Design review of a minibinder against copper resistance protein NlpE

The target was copper resistance protein NlpE from Cytophagales, possibly a single domain of it.

Target sequence: MKTRLHLKLLKKSILIVLAAGFMQATSPEPAVYFATTPCDGIPRMWLSIPATADCEMIQWNLALQRDPRNQAPTFYKLSYAYGISKPSTQTLMNDGTRGVKEGQWSLVKDRKNRDLYRLTPTAPDAPISLVKLDDRLLHLLDQEGNLMIGHAGWSYTLNRK

Starting binder sequence: MQILPLKDAKTGEEIESVLVKLQGDGITAVDLVIDGKNKVLVVYYDEEDDSINLYLVNDDIERIDLEVV

Backbone model:
Amino acid sequence: MKTRLHLKLLKKSILIVLAAGFMQATSPEPAVYFATTPCDGIPRMWLSIPATADCEMIQWNLALQRDPRNQAPTFYKLSYAYGISKPSTQTLMNDGTRGVKEGQWSLVKDRKNRDLYRLTPTAPDAPISLVKLDDRLLHLLDQEGNLMIGHAGWSYTLNRK
Amino acid sequence: MQILPLKDAKTGEEIESVLVKLQGDGITAVDLVIDGKNKVLVVYYDEEDDSINLYLVNDDIERIDLEVV
Repeated sequence: MKTRLHLKLLKKSILIVLAAGFMQATSPEPAVYFATTPCDGIPRMWLSIPATADCEMIQWNLALQRDPRNQAPTFYKLSYAYGISKPSTQTLMNDGTRGVKEGQWSLVKDRKNRDLYRLTPTAPDAPISLVKLDDRLLHLLDQEGNLMIGHAGWSYTLNRK
Repeated sequence: MQILPLKDAKTGEEIESVLVKLQGDGITAVDLVIDGKNKVLVVYYDEEDDSINLYLVNDDIERIDLEVV
């Protein structure tokens, strides 16, 4: 009885070491950022939204993973939905059209000493750059590195959950 | 929606009034073009101080604290 319990604890300790390896492979909880943005030409290009699609707005869910051992950036998952808003709301009619973009992300300093979050998708997709405004906010940059400017009530700022 | 007459908190220089809509968690961002330059206005409510806090961020990520006039 007690010997079997000690073997279980010893085996659980060994399994915890092996499970820690498995748990690292399943990744810890990501940092998640949300936005509702305009559906302008640049984000349509990034998200492969067809020119024929009716699109007023895009809902973004950006999950950023880090290596739990050293906090280094690893993978991102960008889940999005786009379409036409329900009248007088910020919600999508018929839940919109959904998509996912994935890849690796990195932290870089640019020539202006800005903290950039760079999303690097699988080629040939273009990278997406965001700048950190503060601990809770990322803001999308255009191809020239300028702050993207939304429309009335719609910002290109992503808020952390 | 609210129209906020704003000024630079350090210099007292008046800035154009901005229409702001606060969102659920009490933080929101408004994209602006001021004198041909892109800015982001951040608005948040501080529950501890019961205050509305505002700042502008420019392309260089310089923060300019603002006040309601």

All structures and effects on binding described here were computed, and none was measured.

Trial 1 made the substitutions A29L and D59F in the starting binder, the first template. The result was a large predicted loss. Binder A29, in strand 4, had rested against target T157, while loop residue D59 had hydrogen-bonded to the backbone of target L147 and, through its own backbone, to target R114. The variant could not be placed reliably. Leucine may have crowded a snug site, and phenylalanine offered no polar side chain, but the effects could not be separated.

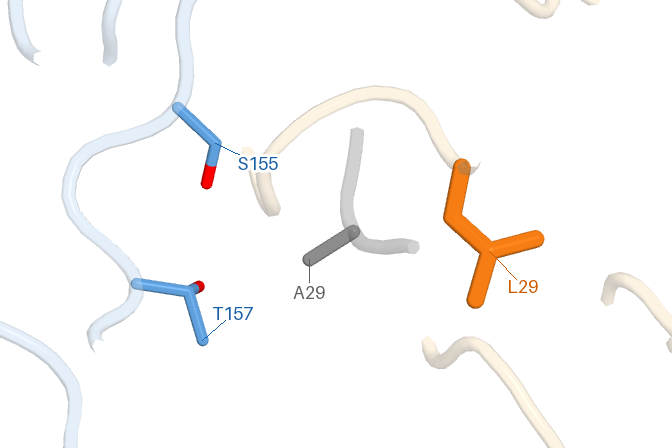
Binder A29L overlaid on the template's pose near target S155 and T157, with the old side chain gray, the new one orange and target residues blue. Here and below, any dashes link polar atoms that lie close in one sampled model; the text follows the consensus of the predictions, so the two can differ.

Trial 2 combined Q23K, D31N and V42A, and was expected to hurt binding badly. Binder D31, in strand 4, had lain against target I149, G150 and S155, hydrogen-bonding to S155 and the backbones of G150 and Y156. Binder V42, in strand 5, had touched target L137, and loop residue Q23 had no lasting contact. No dependable binding mode emerged. Asparagine trades an acceptor oxygen for a donor group, which may have upset the hydrogen bonds, while alanine would cover less of the target leucine.

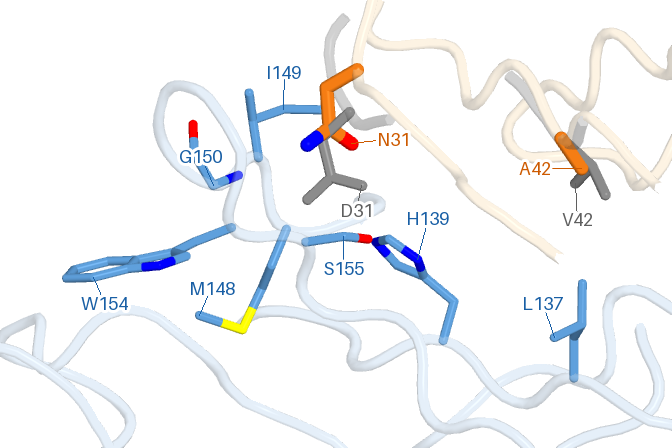
Binder D31N and V42A overlaid on the template's pose, with target L137, I149, G150 and S155.

Trial 3, with I27P and D31H, gave a large predicted loss. Binder I27, in strand 4, had leaned on target R136 and L137, but the variant's position was uncertain. Proline lacks a backbone NH and may have distorted the strand, and a histidine ring could hardly be expected to copy the compact bonding geometry of aspartate.

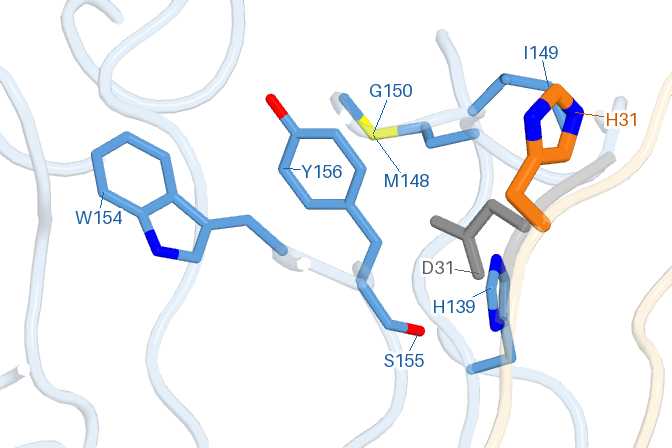
Binder D31H overlaid on the template's pose among target I149, G150, S155 and Y156.

Trial 4 introduced D31E, V33E and K39M, which together were expected to hurt. Binder E31 kept the bond to the target Y156 backbone and reached target H139, but lost the bonds to G150 and S155. Binder E33, also in strand 4, gave up valine's contact with target I149, and M39, in strand 5, lost the lysine's marginal contacts. The binder shifted, bringing its A9 onto target I149 while its N38 and V40 lost their interactions with target L147. Keeping the charge at position 31 was thus not enough here, perhaps because length mattered too.

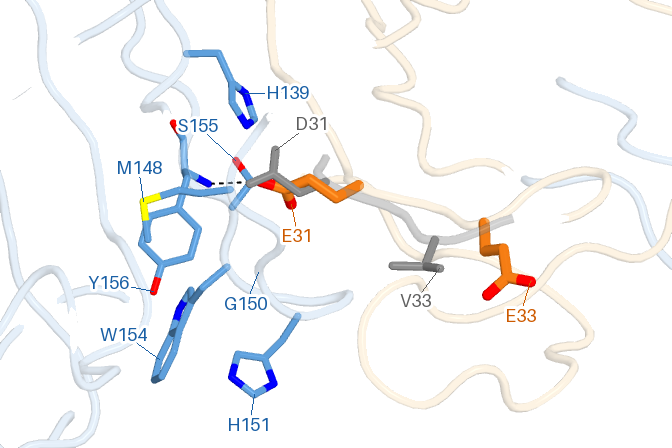
Binder D31E and V33E, with the template overlaid on the new pose, near target H139, G150, S155 and Y156.

Trial 5 made D59N, I61D and E62D, for a predicted gain, and the variant became the template. Binder N59 preserved the loop's hydrogen bonds to target R114 and L147 and added contact with N146. In strand 7, binder D61 stayed against target R114 but left V131, and D62 remained off the interface. The unchanged binder D60 formed a salt bridge with target K112. Rearranging the acidic groups may have suited this basic patch, though no substitution was tested alone.

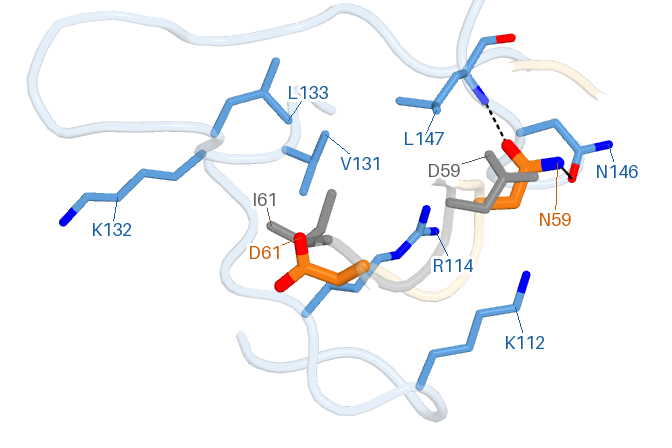
Binder D59N and I61D beside target K112, R114, V131, N146 and L147.

Trial 6 tested D25E, I27T, L32V and V57T, and a large predicted loss followed. In the template, binder I27 touched target D134, R136 and L137 and made a backbone hydrogen bond to N159; threonine retained only L137. Binder T57, in strand 6, still met target L133, while positions 25 and 32 contributed little before or after. The binder moved, gaining a bond from its Y55 to target D134 but losing the one from its N59 to target R114. Placing hydroxyl groups against the target's leucines was a plausible cost.

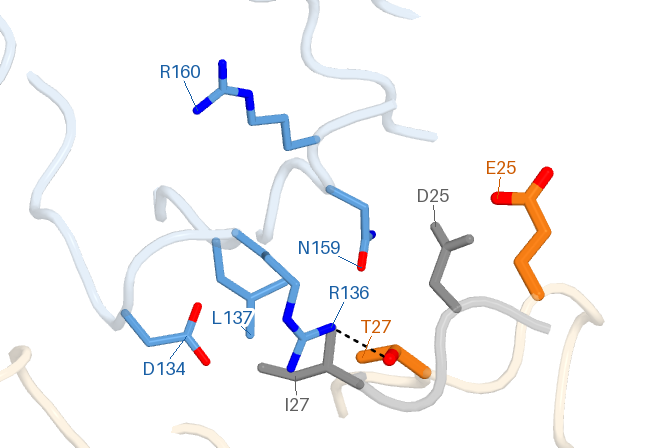
Binder I27T and D25E with target D134, R136, L137, N159 and R160.

Trial 7 brought together I27T, D31I, V42D and D60M, a set expected to hurt severely. It yielded no trustworthy pose, leaving only the old contacts as a guide. Isoleucine could not supply the side-chain hydrogen bonds of binder D31, methionine could not form the salt bridge to target K112, and binder D42 put a charge where valine had met target L137. Any of these could have contributed.

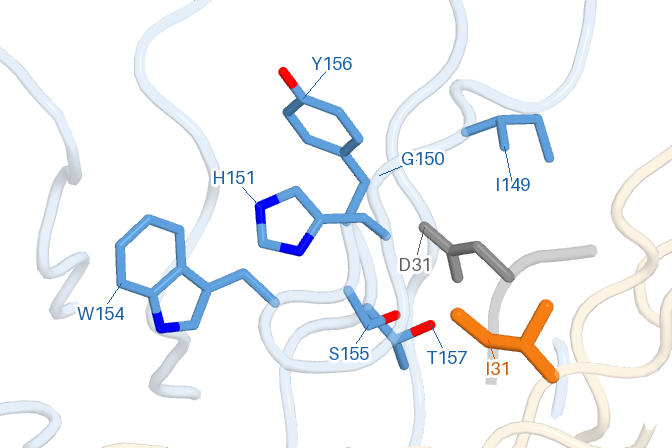
Binder D31I overlaid on the template's pose near target I149, G150, S155 and Y156.

Trial 8 paired N38F with Y55F and produced a large predicted loss. Binder N38, in strand 5, had hydrogen-bonded to the target L147 backbone and rested on I149, whereas binder Y55, in strand 6, had only grazed target L133. The new contacts could not be assigned with confidence. Replacing the small amide with a bulky ring seemed the likelier cause, although the missing tyrosine hydroxyl could not be excluded.

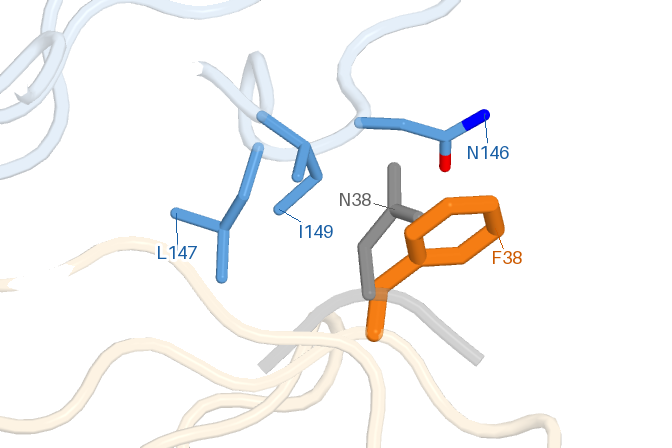
Binder N38F beside target N146, L147 and I149.

In trial 9, L32V, N38Q and N59A were expected to hurt greatly. Binder Q38 lay against target L147 and I149 without the hydrogen bond that asparagine had made. Binder A59 touched target R114 and V131 but lost the loop's bonds to R114 and L147, and position 32 stayed peripheral. As the pose changed, binder I27 lost its bond to target N159 and binder Y55 gained one to target D134. The asparagines may have held the binder in register along the target backbone.

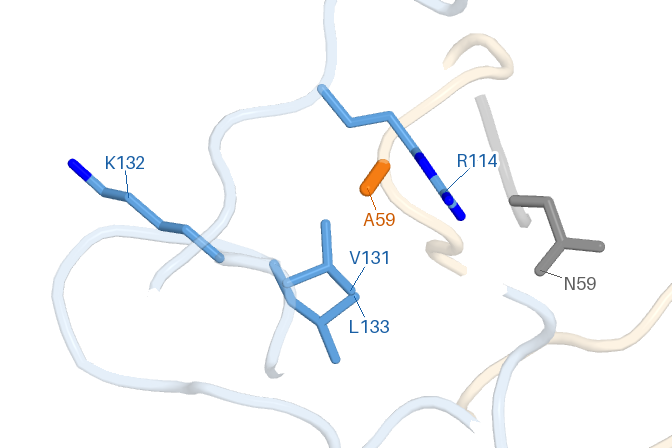
Binder N59A, with the template overlaid on the new pose, near target R114, V131, K132 and L133.

Trial 10 made A29T and D46N, which were expected to help and were carried into the template. Binder T29 kept the contact with target T157 and added hydrogen bonds to S155 and T157. Elsewhere, binder Y44 gained a bond to target D134, while binder I27 let go of target D134 and N159. Position 46, in strand 5, stayed clear of the target, so the likelier explanation was a small hydroxyl side chain meeting similar partners, although A29T was not tested alone.

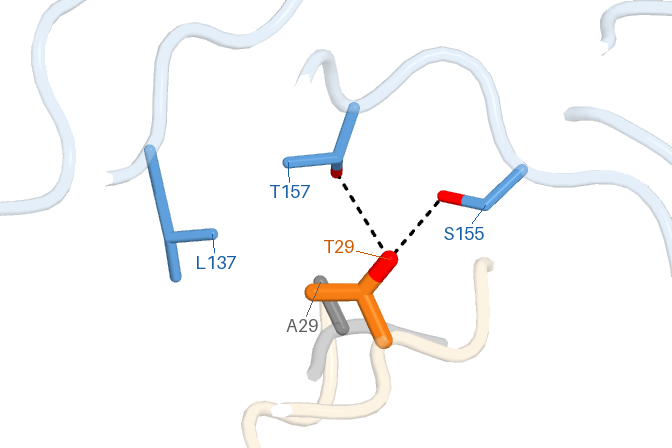
Binder A29T with target L137, S155 and T157.

Trial 11 tried T29Y, D31L and V57P, at a large predicted loss. The variant had no well-defined placement. It removed the short polar side chains that had bonded around target S155, and put proline into strand 6 where binder V57 had met target L133. Crowding, lost hydrogen bonds and strand distortion were all possible causes.

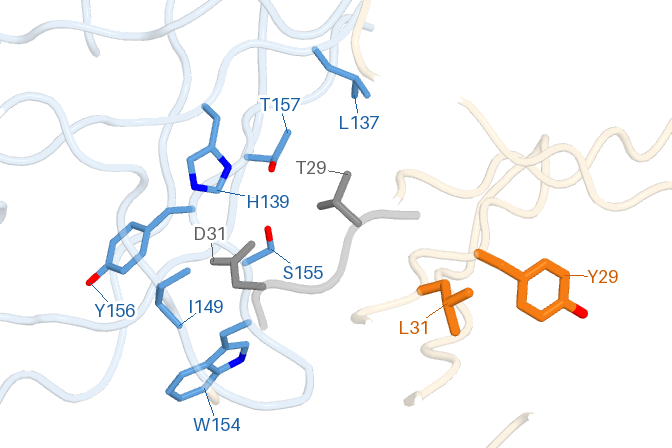
Binder D31L and T29Y overlaid on the template's pose, with target I149, S155, Y156 and T157.

Trial 12 combined I3L, I27V, K37E and N53D, giving a predicted gain and a new template. Binder V27 held on to target L137 but no longer reached R136, and binder Y55 gained a hydrogen bond to target D134. The other substitutions, in strands 1, 5 and 6, had no persistent contacts. Valine preserved a nonpolar surface against the leucine, and the added negative charge may have acted at a distance. The Y55 bond was at most a partial explanation, having also appeared in trials 6 and 9.

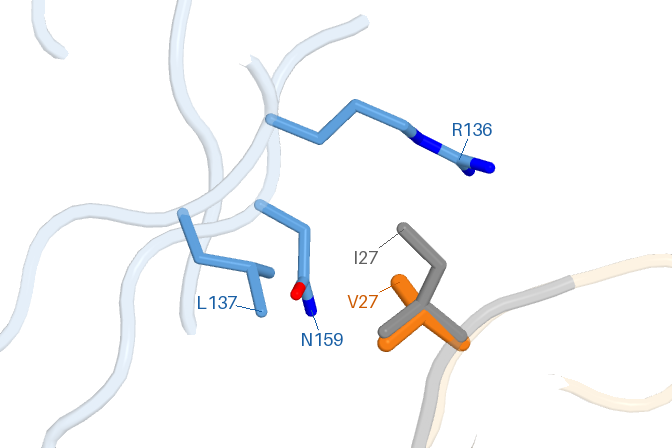
Binder I27V near target R136, L137 and N159.

Trial 13, with K10E and S51E, left predicted binding essentially unchanged, and the template was retained. Neither binder position, one in a loop and the other in strand 6, engaged the target before or after. Extra negative charge was apparently not a general benefit.

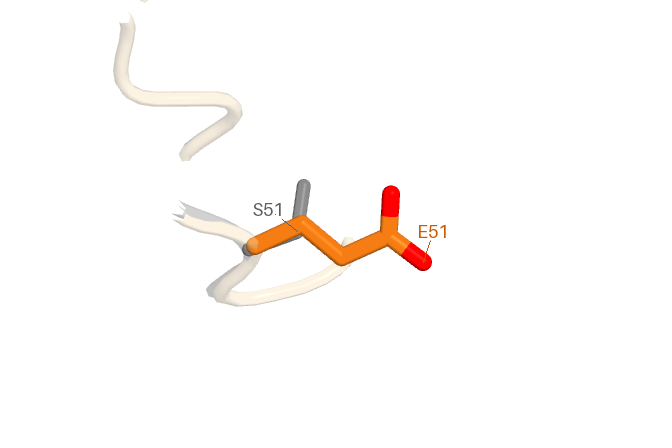
Binder S51E, with no target residue near enough to be drawn.

Trial 14 introduced V30I, N38S, N59E and R63W, and the predicted loss was large. Binder S38 touched target L147 and I149 but lacked the bond to the L147 backbone. Binder W63, in strand 7, stayed against target L133 without arginine's bond to that residue's backbone. Binder E59 kept the loop's hydrogen bonds and formed a salt bridge with target K112, but binder D60 lost its own. Position 30 remained out of contact. The salt bridge had merely changed hands, which probably could not offset the missing hydrogen bonds.

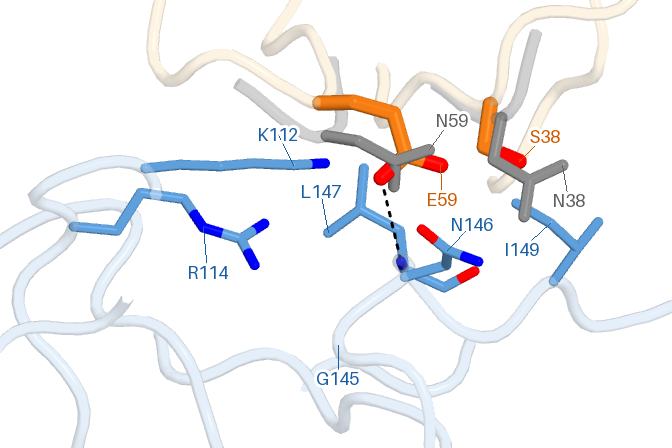
Binder N59E and N38S with target K112, R114, N146, L147 and I149.

Trial 15 consisted of L32I, Y55Q, D61G and R63Q, and was expected to hurt. Binder Q55 lost tyrosine's bond to target D134, and binder Q63 kept the bond to the target L133 backbone but no longer lay against that residue. Binder G61 scarcely reached target R114, the salt bridge from binder D60 to target K112 disappeared, and position 32 remained marginal. Shorter side chains may have thinned the interface in several places at once.

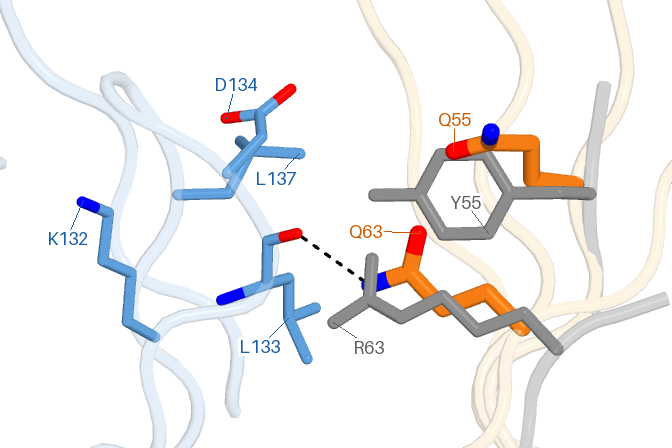
Binder R63Q and Y55Q beside target K132, L133, D134 and L137.

Trial 16 made N58D, D61G and V69A, with no appreciable predicted change, and was not carried forward. Binder position 58 only brushed target L147 in either form, and the terminal residue 69 made no stable contact. Binder G61 largely withdrew from target R114, and binder R63 lost its bond to target L133, while the backbone of binder N59 gained one to target K112. These changes may have balanced, which suggested that D61G alone did not account for trial 15.

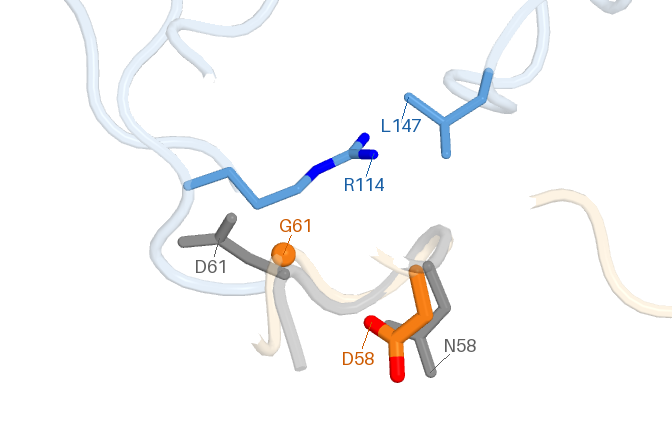
Binder D61G and N58D near target R114 and L147.

The best design was the template from trial 12, carrying I3L, I27V, A29T, K37E, D46N, N53D, D59N, I61D and E62D. It showed a large predicted gain over the start, and its interface was modelled with confidence.

Final binder sequence: MQLLPLKDAKTGEEIESVLVKLQGDGVTTVDLVIDGENKVLVVYYNEEDDSIDLYLVNNDDDRIDLEVV

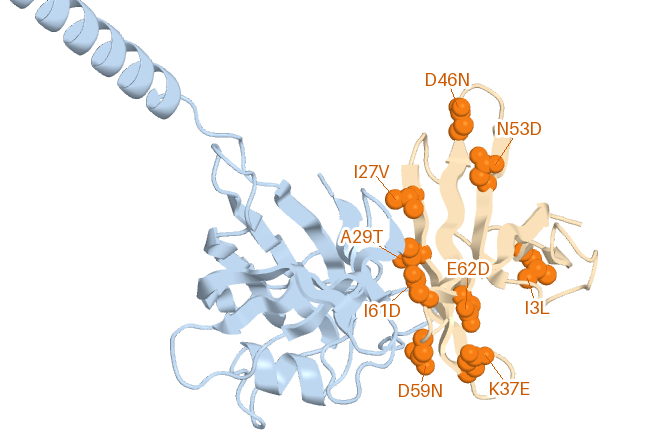
The whole final complex, with the target pale blue, the binder pale orange and side chains that differ from the start as orange spheres.

Overall, the predictions favored short polar side chains that could hydrogen-bond to the target's backbone and hydroxyl-bearing residues. These were binder D31 at target G150, S155 and Y156, binder T29 at target S155 and T157, and binder N38 and N59 at target L147. Beside them, the predictions favored compact nonpolar residues: binder V27 and V42 on target L137, binder V33 on target I149, and binder V40 and V57 on target L133. The preferred design also offered acidic D60 and D61 to target K112 and R114, the hydroxyls of Y44 and Y55 to target D134, and the long R63 side chain to target L133, although D61 appeared replaceable.

Every variant that replaced binder D31 or N38 carried a predicted loss, even with closely related residues. The predictions also argued against bulk at binder position 29, nonpolar residues at 59, proline in the contacting strands, and polar or charged groups in place of the nonpolar contacts. Because every trial changed several residues, these preferences were inferred from combinations and not established one position at a time.